Q: The target is an FCP1 homology domain-containing protein from Burkholderiaceae, and the design is an 80-residue minibinder.

Target sequence: MNVLFLDIDGVLHRGNSYVAGSRIASSAPGRIELFEYAHILDDLLSLYPSLNIVLSSDWAYRFGVDYTRSQLPSPSLRARVIGATYQGCEFDERLWPLLSRGAQVLDFVRRQAPVSWIAIDDRKDGFESCMEKLVLCQSECGLGDSAVVELLRSRLRQEFS

Starting binder: GKELKVQFSSAFENDKSLKEVFKDKEEYERFVELALMAVFGDEDFDEEDRKELIELFEEVNKRYLKKYGKKVINYELKER

Folding the sequences together gives this model.
Amino acid sequence: MNVLFLDIDGVLHRGNSYVAGSRIASSAPGRIELFEYAHILDDLLSLYPSLNIVLSSDWAYRFGVDYTRSQLPSPSLRARVIGATYQGCEFDERLWPLLSRGAQVLDFVRRQAPVSWIAIDDRKDGFESCMEKLVLCQSECGLGDSAVVELLRSRLRQEFS
Amino acid sequence: GKELKVQFSSAFENDKSLKEVFKDKEEYERFVELALMAVFGDEDFDEEDRKELIELFEEVNKRYLKKYGKKVINYELKER
Repeated sequence: MNVLFLDIDGVLHRGNSYVAGSRIASSAPGRIELFEYAHILDDLLSLYPSLNIVLSSDWAYRFGVDYTRSQLPSPSLRARVIGATYQGCEFDERLWPLLSRGAQVLDFVRRQAPVSWIAIDDRKDGFESCMEKLVLCQSECGLGDSAVVELLRSRLRQEFS
Repeated sequence: GKELKVQFSSAFENDKSLKEVFKDKEEYERFVELALMAVFGDEDFDEEDRKELIELFEEVNKRYLKKYGKKVINYELKER
């Protein structure tokens, strides 16, 4: 299987997200919409119909995979989600948030042995030995940064063609 | 306000090596409880909880260093 490890905050929208009562809000409600860049990712992935998504995000840990998948605005993105890095990890799952982002991803890679993979994230901690596998976003820009979009396009072609 | 950032170091090898350096299960469960409160910004996480967690980090790191030659927990207290 081929896998894209997908973060949400600072990738699919600018900045972090927060629980506000019974809902999740962006860092600037009314100005920043959750998932504002999901359509950009969906368009890029349209050339790769068999590419799977594994959620590499605190969203999946906190709210579960099913809920997090349901919040993605694109049906094709939702259909690609096969799980999250916290699931079945060898560590005490409660301690998963203390792992670096790279350690979370590499634990999944070690267990599931994907044929090819890349990650897109605004965190680089833990990726020091495999930075070429990471498409690094700036948290305040995410996929709104055209340079990041072009890098992702190139890495998708390189790894999944 | 103050924010406590916590992460396992690159020296963290496995779950069993971590559990071996706790005095007992009660200490381990307290560590987990406090760490999650810190990571997720639990509203009940106060200054005394933070002090307890930092002391526990230091003790766990001391034991892990003695047994494995490396620290296991990195943490940083940040102003906001």

Where do they meet?

A: The binder's first strand and first two helices surround a hydrophobic patch formed by the target's Phe91, Leu95, Pro97, Leu98 and Leu99, with charged residues around it. Binder Phe8 makes a backbone hydrogen bond with target Leu98. Below, residues numbered up to 40 are the binder's and higher ones the target's. All structures, and every gain, loss or neutral effect, are computed estimates rather than measurements.

Q: What does Phe12Pro/Asp15Ala/Val39Lys do to the starting design?

A: Predicted binding is improved, and this candidate becomes the baseline. In the first helix, Pro12 keeps the contact with target Phe91 and exchanges Leu99 for Asp107. Ala15 stays against Phe91 but gives up a hydrogen bond to Asp92's backbone. In the second helix, position 39 moves from Leu98 to Pro97, near the like charge of Arg123. No single replacement can take the credit.

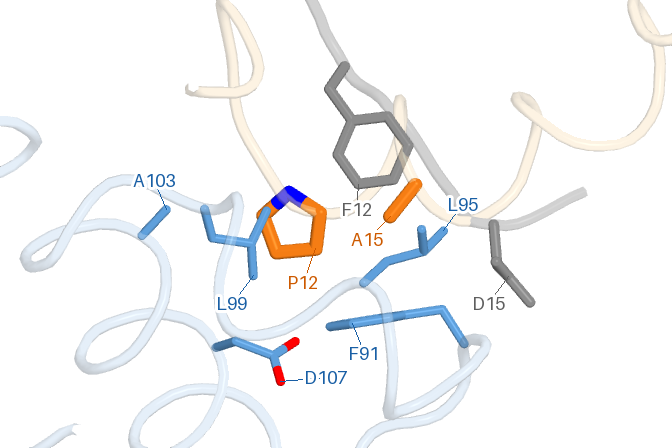
Phe12Pro/Asp15Ala near target Phe91 and Asp107, with the old binder overlaid on the new pose, old side chains gray, new ones orange and target residues blue. These views use one predicted model apiece and draw its polar contacts as dashes; the text goes by what most predictions agree on, which may be fewer bonds.

Q: How does Ala11Val/Ala35Ser/Leu36Gln compare with that baseline?

A: It comes out behind in the prediction. Val11, in a loop, reaches target Ala103, and Ser35 stays against Leu98. Gln36 trades leucine's contact with Pro97 for hydrogen bonds to Tyr61 and the Arg94 backbone. Polar groups may suit this greasy stretch poorly, though Val11 could also be responsible.

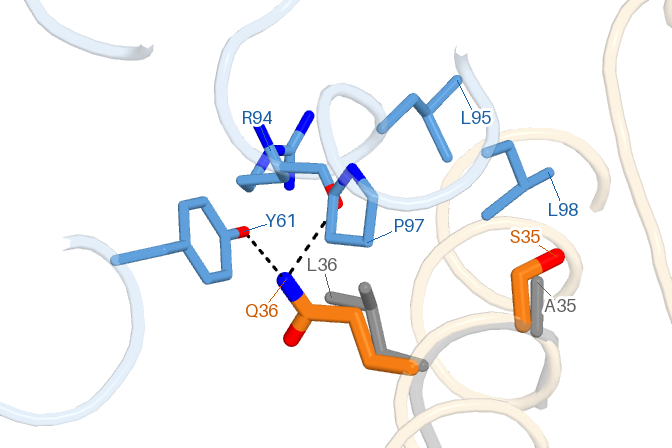
Leu36Gln/Ala35Ser beside target Tyr61, Arg94, Pro97 and Leu98.

Q: And Ser10Asn?

A: Predicted binding is essentially unchanged, so the baseline stays. This loop serine only grazes target Leu99, whereas asparagine hydrogen-bonds to Ser100. The new bond may merely replace one with water.

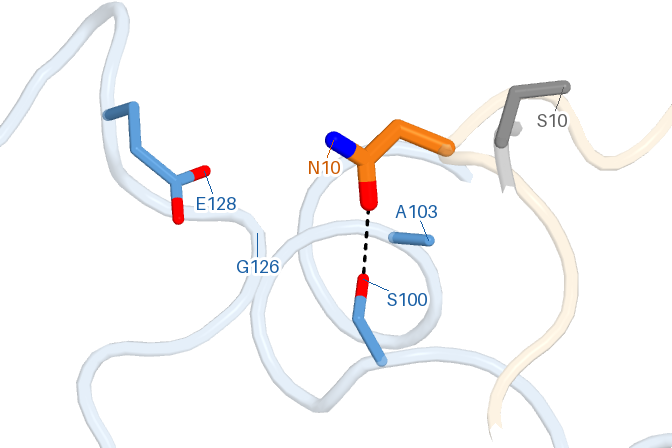
Ser10Asn near target Ser100 and Ala103.

Q: What about Val32Ile/Lys39Glu/Phe40Pro?

A: Predicted affinity decreases sharply. Ile32 adds target Leu95 to its Arg94 contact, but Glu39 leaves Pro97, and Pro40 loses the ring's contacts with Asp58, Tyr61, Arg62 and Pro97. Proline may also disturb the second helix, since binder Ala35 and Leu36 let go too.

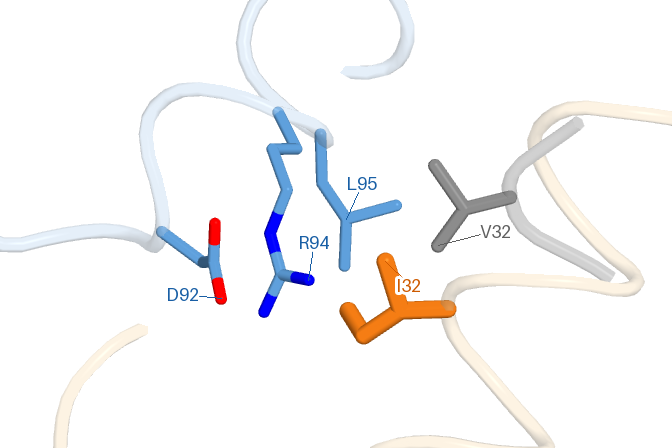
Val32Ile with target Asp92, Arg94 and Leu95.

Q: What happens with Phe8Val/Leu18Ile/Tyr28Arg?

A: This is a much poorer predicted binder, with a shifted pose. The smaller Val8 loses target Leu95, and its backbone bond moves from Leu98 to Ser100. Position 18 switches from Leu95 to Leu98, while position 28's hydrogen bond to Asp92 becomes a salt bridge. Binder Gln7 loses Ser100 and Asp125, suggesting that the strand slips out of a favorable register.

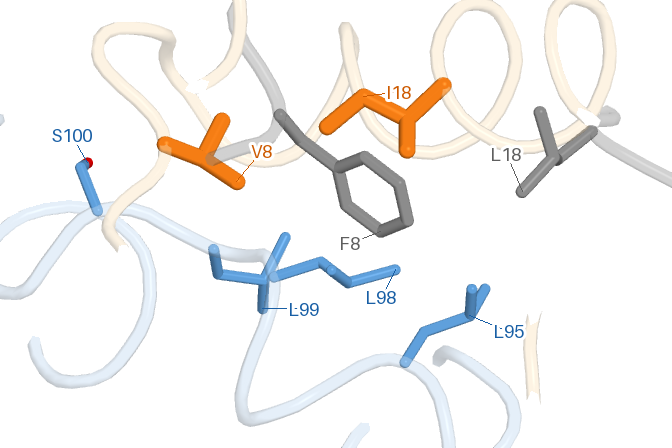
Phe8Val/Leu18Ile among target Leu95, Leu98, Leu99 and Ser100.

Q: How does Phe40Trp fare?

A: Predicted binding is weaker. Tryptophan touches the same target residues as phenylalanine. Binder Ala35 loses Leu98, but Phe8, Phe31 and Val32 gain contacts, so the cause is unclear.

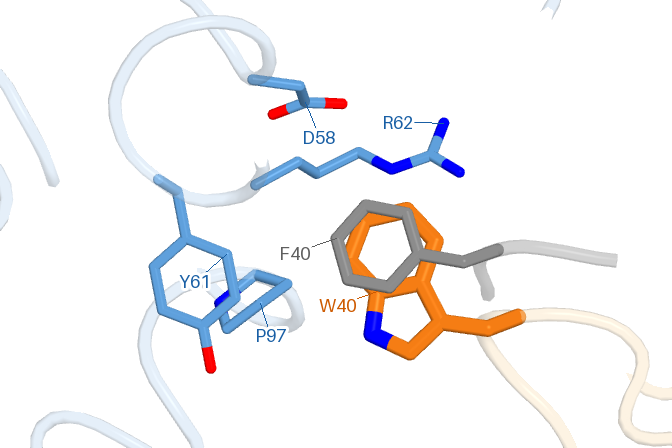
Phe40Trp against target Asp58, Tyr61, Arg62 and Pro97.

Q: And Pro12Tyr/Lys16Glu/Lys39Asn?

A: It falls far behind in the prediction. Tyr12 rests against target Arg110 instead of Phe91 and Asp107. In the same helix, Glu16 loses lysine's salt bridge to Glu90 and would be expected to repel it. Asn39 moves from Pro97 to Leu98. Any of these could contribute.

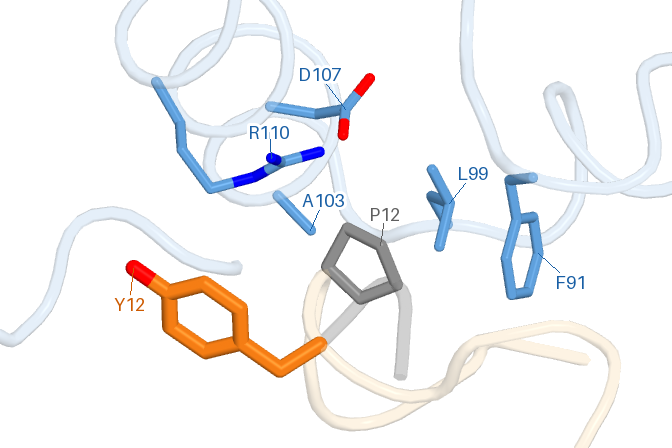
Pro12Tyr near target Phe91, Asp107 and Arg110.

Q: What does Pro12Ser do alone?

A: Predicted binding is greatly reduced. Serine loses target Phe91 and only brushes Asp107 and Arg110. Proline probably supplies both a compact nonpolar surface and a rigid start to the first helix.

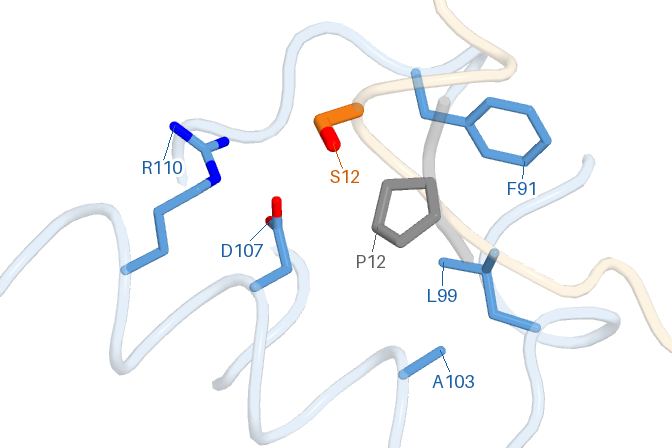
Pro12Ser near target Phe91, Asp107 and Arg110.

Q: What about Leu18Phe/Leu36Phe/Lys39Ile?

A: Predicted affinity drops steeply. Phe18 keeps target Leu95, and Ile39 lies against Pro97 and Leu98, but Phe36 leaves Pro97 and scarcely reaches Tyr61. Binder Pro12 and Ala35 also lose contacts. The extra bulk may keep the helices from seating well.

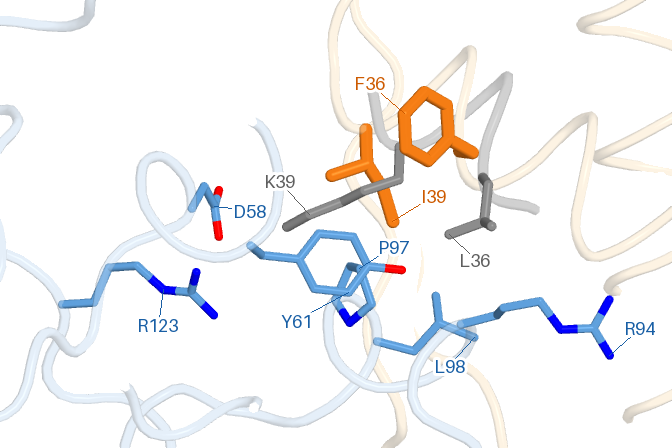
Lys39Ile/Leu36Phe around target Tyr61, Pro97 and Leu98.

Q: How does Ala11Gly/Lys19Arg/Val32Gln turn out?

A: Predicted binding is much weaker. Gly11 skims target Ala103, and Arg19 turns lysine's faint contact with Asp92 into a salt bridge. Gln32 keeps Arg94, adds Leu95 and hydrogen-bonds to Asp92. These gains don't explain the result, though burying a polar amide where valine sits could be costly.

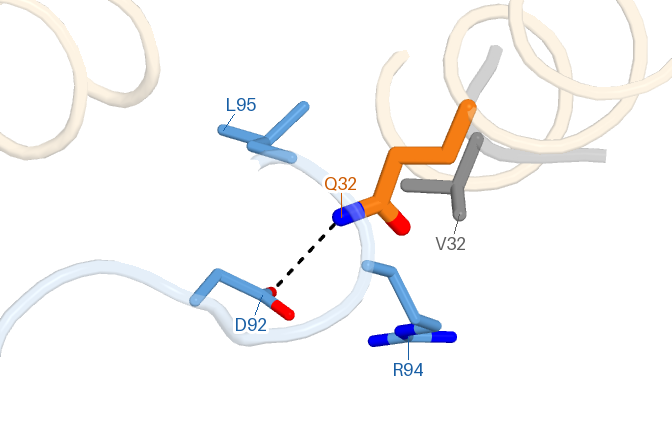
Val32Gln beside target Asp92, Arg94 and Leu95.

Q: And Ala15Ile?

A: The prediction is about level, and the baseline stays. Alanine touches target Phe91, and isoleucine also reaches Leu95 and Leu99. There is apparently room for a larger nonpolar group, but little reward.

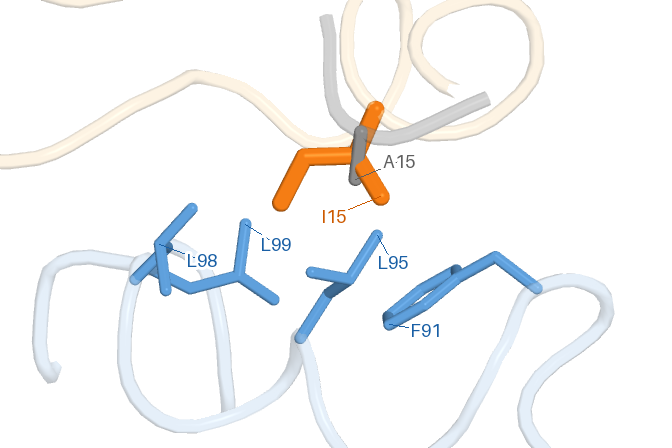
Ala15Ile among target Phe91, Leu95 and Leu99.

Q: What does Phe40Gln do?

A: It gives a poorer predicted binder. Glutamine keeps none of the ring's contacts, and binder Leu36 also loses target Pro97. A flexible amide seems a poor substitute for a broad aromatic face beside Tyr61 and Pro97.

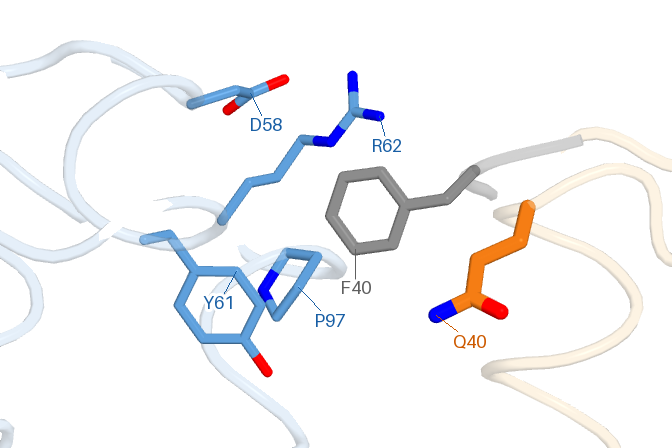
Phe40Gln near target Asp58, Tyr61, Arg62 and Pro97.

Q: And Phe40Asp?

A: Predicted affinity decreases greatly. Aspartate likewise fails to engage the target, and binder Ala35 and Leu36 lose Leu98 and Pro97. Besides lacking the ring, it may be repelled by target Asp58.

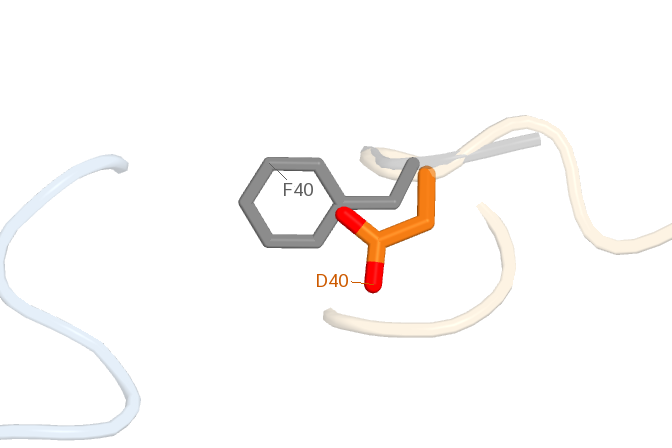
Phe40Asp with the old binder overlaid on the new pose and no target residue near enough to draw.

Q: What about Gln7Lys/Leu18Glu/Lys39Val?

A: It comes out far behind in the prediction, and its placement is too uncertain to describe new contacts. In the baseline, Gln7 touches target Ser100 and hydrogen-bonds to Asp125, Leu18 meets Leu95, and Lys39 meets Pro97. Putting a charge at the hydrophobic position 18 is one plausible cause.

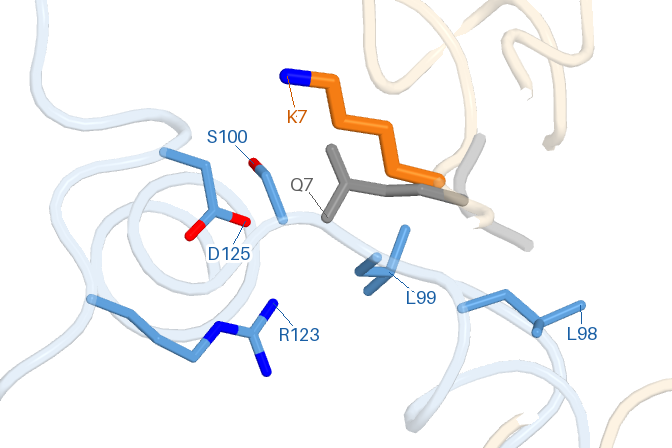
Gln7Lys near target Ser100, Arg123 and Asp125.

Q: How does Ala11Gly fare alone?

A: Predicted binding is much stronger, and this becomes the baseline. Alanine has no lasting target contact, and glycine only brushes Leu99 and Ala103. However, binder Ala15 gains Leu95, and Lys39 gains a hydrogen bond to Pro97's backbone. Glycine may allow a turn before Pro12 that seats the binder better. The earlier loss with Gly11 therefore probably comes from Lys19Arg, Val32Gln or both.

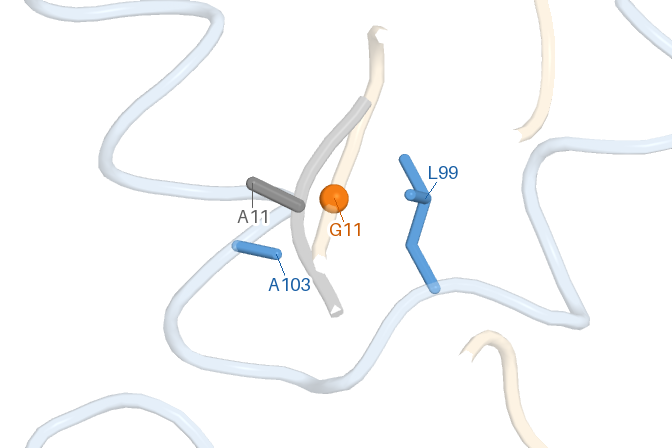
Ala11Gly beside target Leu99 and Ala103.

Q: What does Pro12Ser/Lys16Leu/Glu29Arg do to this baseline?

A: Predicted binding is sharply reduced. Ser12 keeps proline's contacts here and adds a hydrogen bond to target Asp107, although it lacks proline's rigidity. Leu16 lies against Glu90 and Phe91 but forfeits the Glu90 salt bridge. Arg29, in the second helix, loses the salt bridge to Arg94 and brings a like charge. All three may contribute.

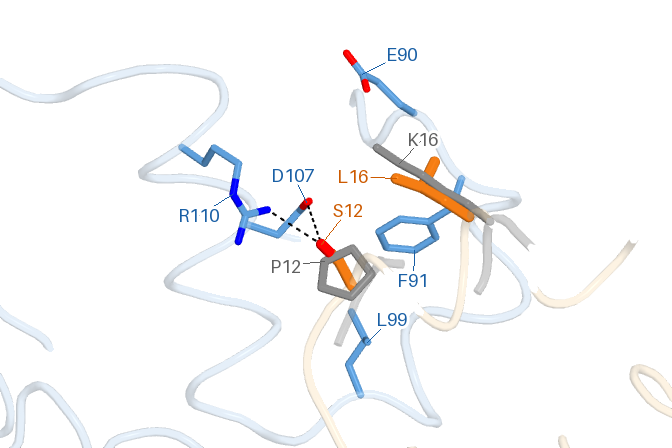
Pro12Ser/Lys16Leu near target Glu90, Phe91 and Asp107.

Q: And Phe40Trp with Gly11 present?

A: Predicted affinity holds about steady, so Phe40 stays. Both rings touch target Asp58, Tyr61, Arg62 and Pro97, and this time binder Ala35 keeps Leu98. Tryptophan's effect seems to depend on the rest of the design, but it helps in neither setting.

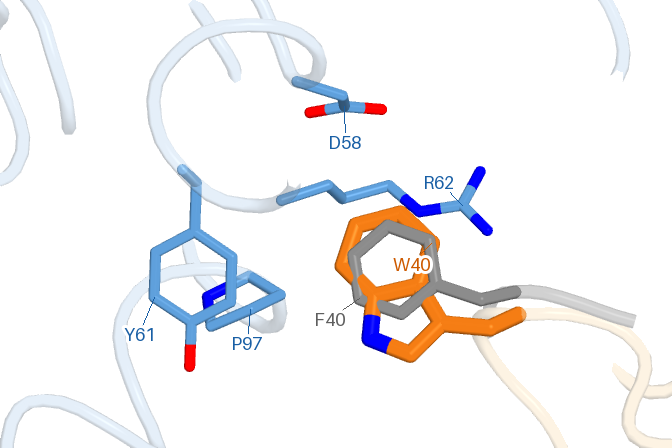
Phe40Trp with target Asp58, Tyr61, Arg62 and Pro97.

Q: What happens with Glu29Leu?

A: The candidate is a far poorer predicted binder. Leucine makes only glancing contact with target Arg94, where glutamate forms a salt bridge. Binder Lys39 gains a salt bridge to Asp58 and Tyr28 reaches Leu95, but neither compensates. With the Arg29 candidate, this suggests that the negative charge matters.

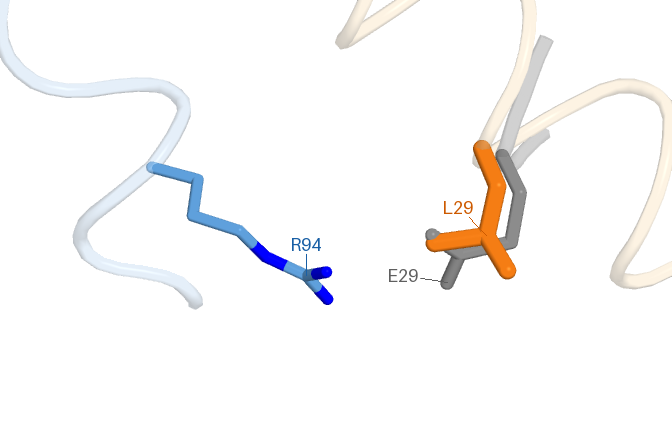
Glu29Leu beside target Arg94.

Q: Which design is best overall?

A: The one carrying Ala11Gly/Phe12Pro/Asp15Ala/Val39Lys. Its predicted binding is much stronger than the starting design's, and its interface is modelled with confidence.

Final binder: GKELKVQFSSGPENAKSLKEVFKDKEEYERFVELALMAKFGDEDFDEEDRKELIELFEEVNKRYLKKYGKKVINYELKER

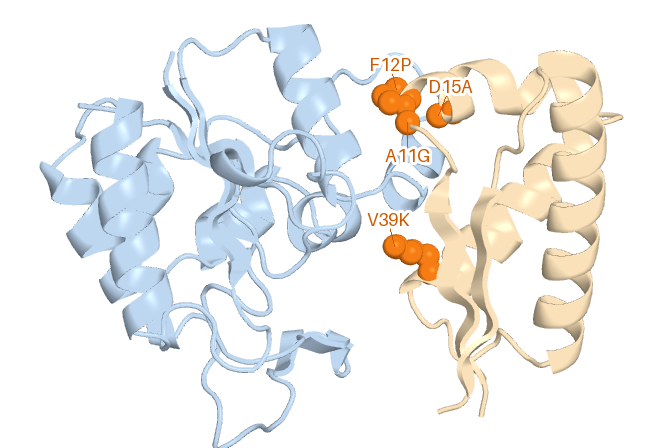
The whole final complex, with the target pale blue, the binder pale orange and side chains that differ from the start as orange spheres.

Q: What does this target want from a binder?

A: The predictions favor Gly11 followed by Pro12 against target Phe91, an acidic residue at 29 facing Arg94, and an aromatic ring at 40 beside Tyr61 and Pro97, where phenylalanine suffices. Single replacements support each of these. Position 15 accepts alanine or isoleucine, and position 10 serine or asparagine.

Less directly, from grouped replacements, they favor keeping Phe8 paired with target Leu98, Gln7 bonded to Asp125 and Lys16 opposite Glu90. Modest nonpolar side chains at 18, 32, 35 and 36 appear to suit the hydrophobic patch, with Lys39 at its edge.

They disfavor serine at 12, losing the charge at 29, a polar residue at 40, and probably polar or bulky groups in that nonpolar layer. Extra contacts or hydrogen bonds alone do not reliably improve predicted binding.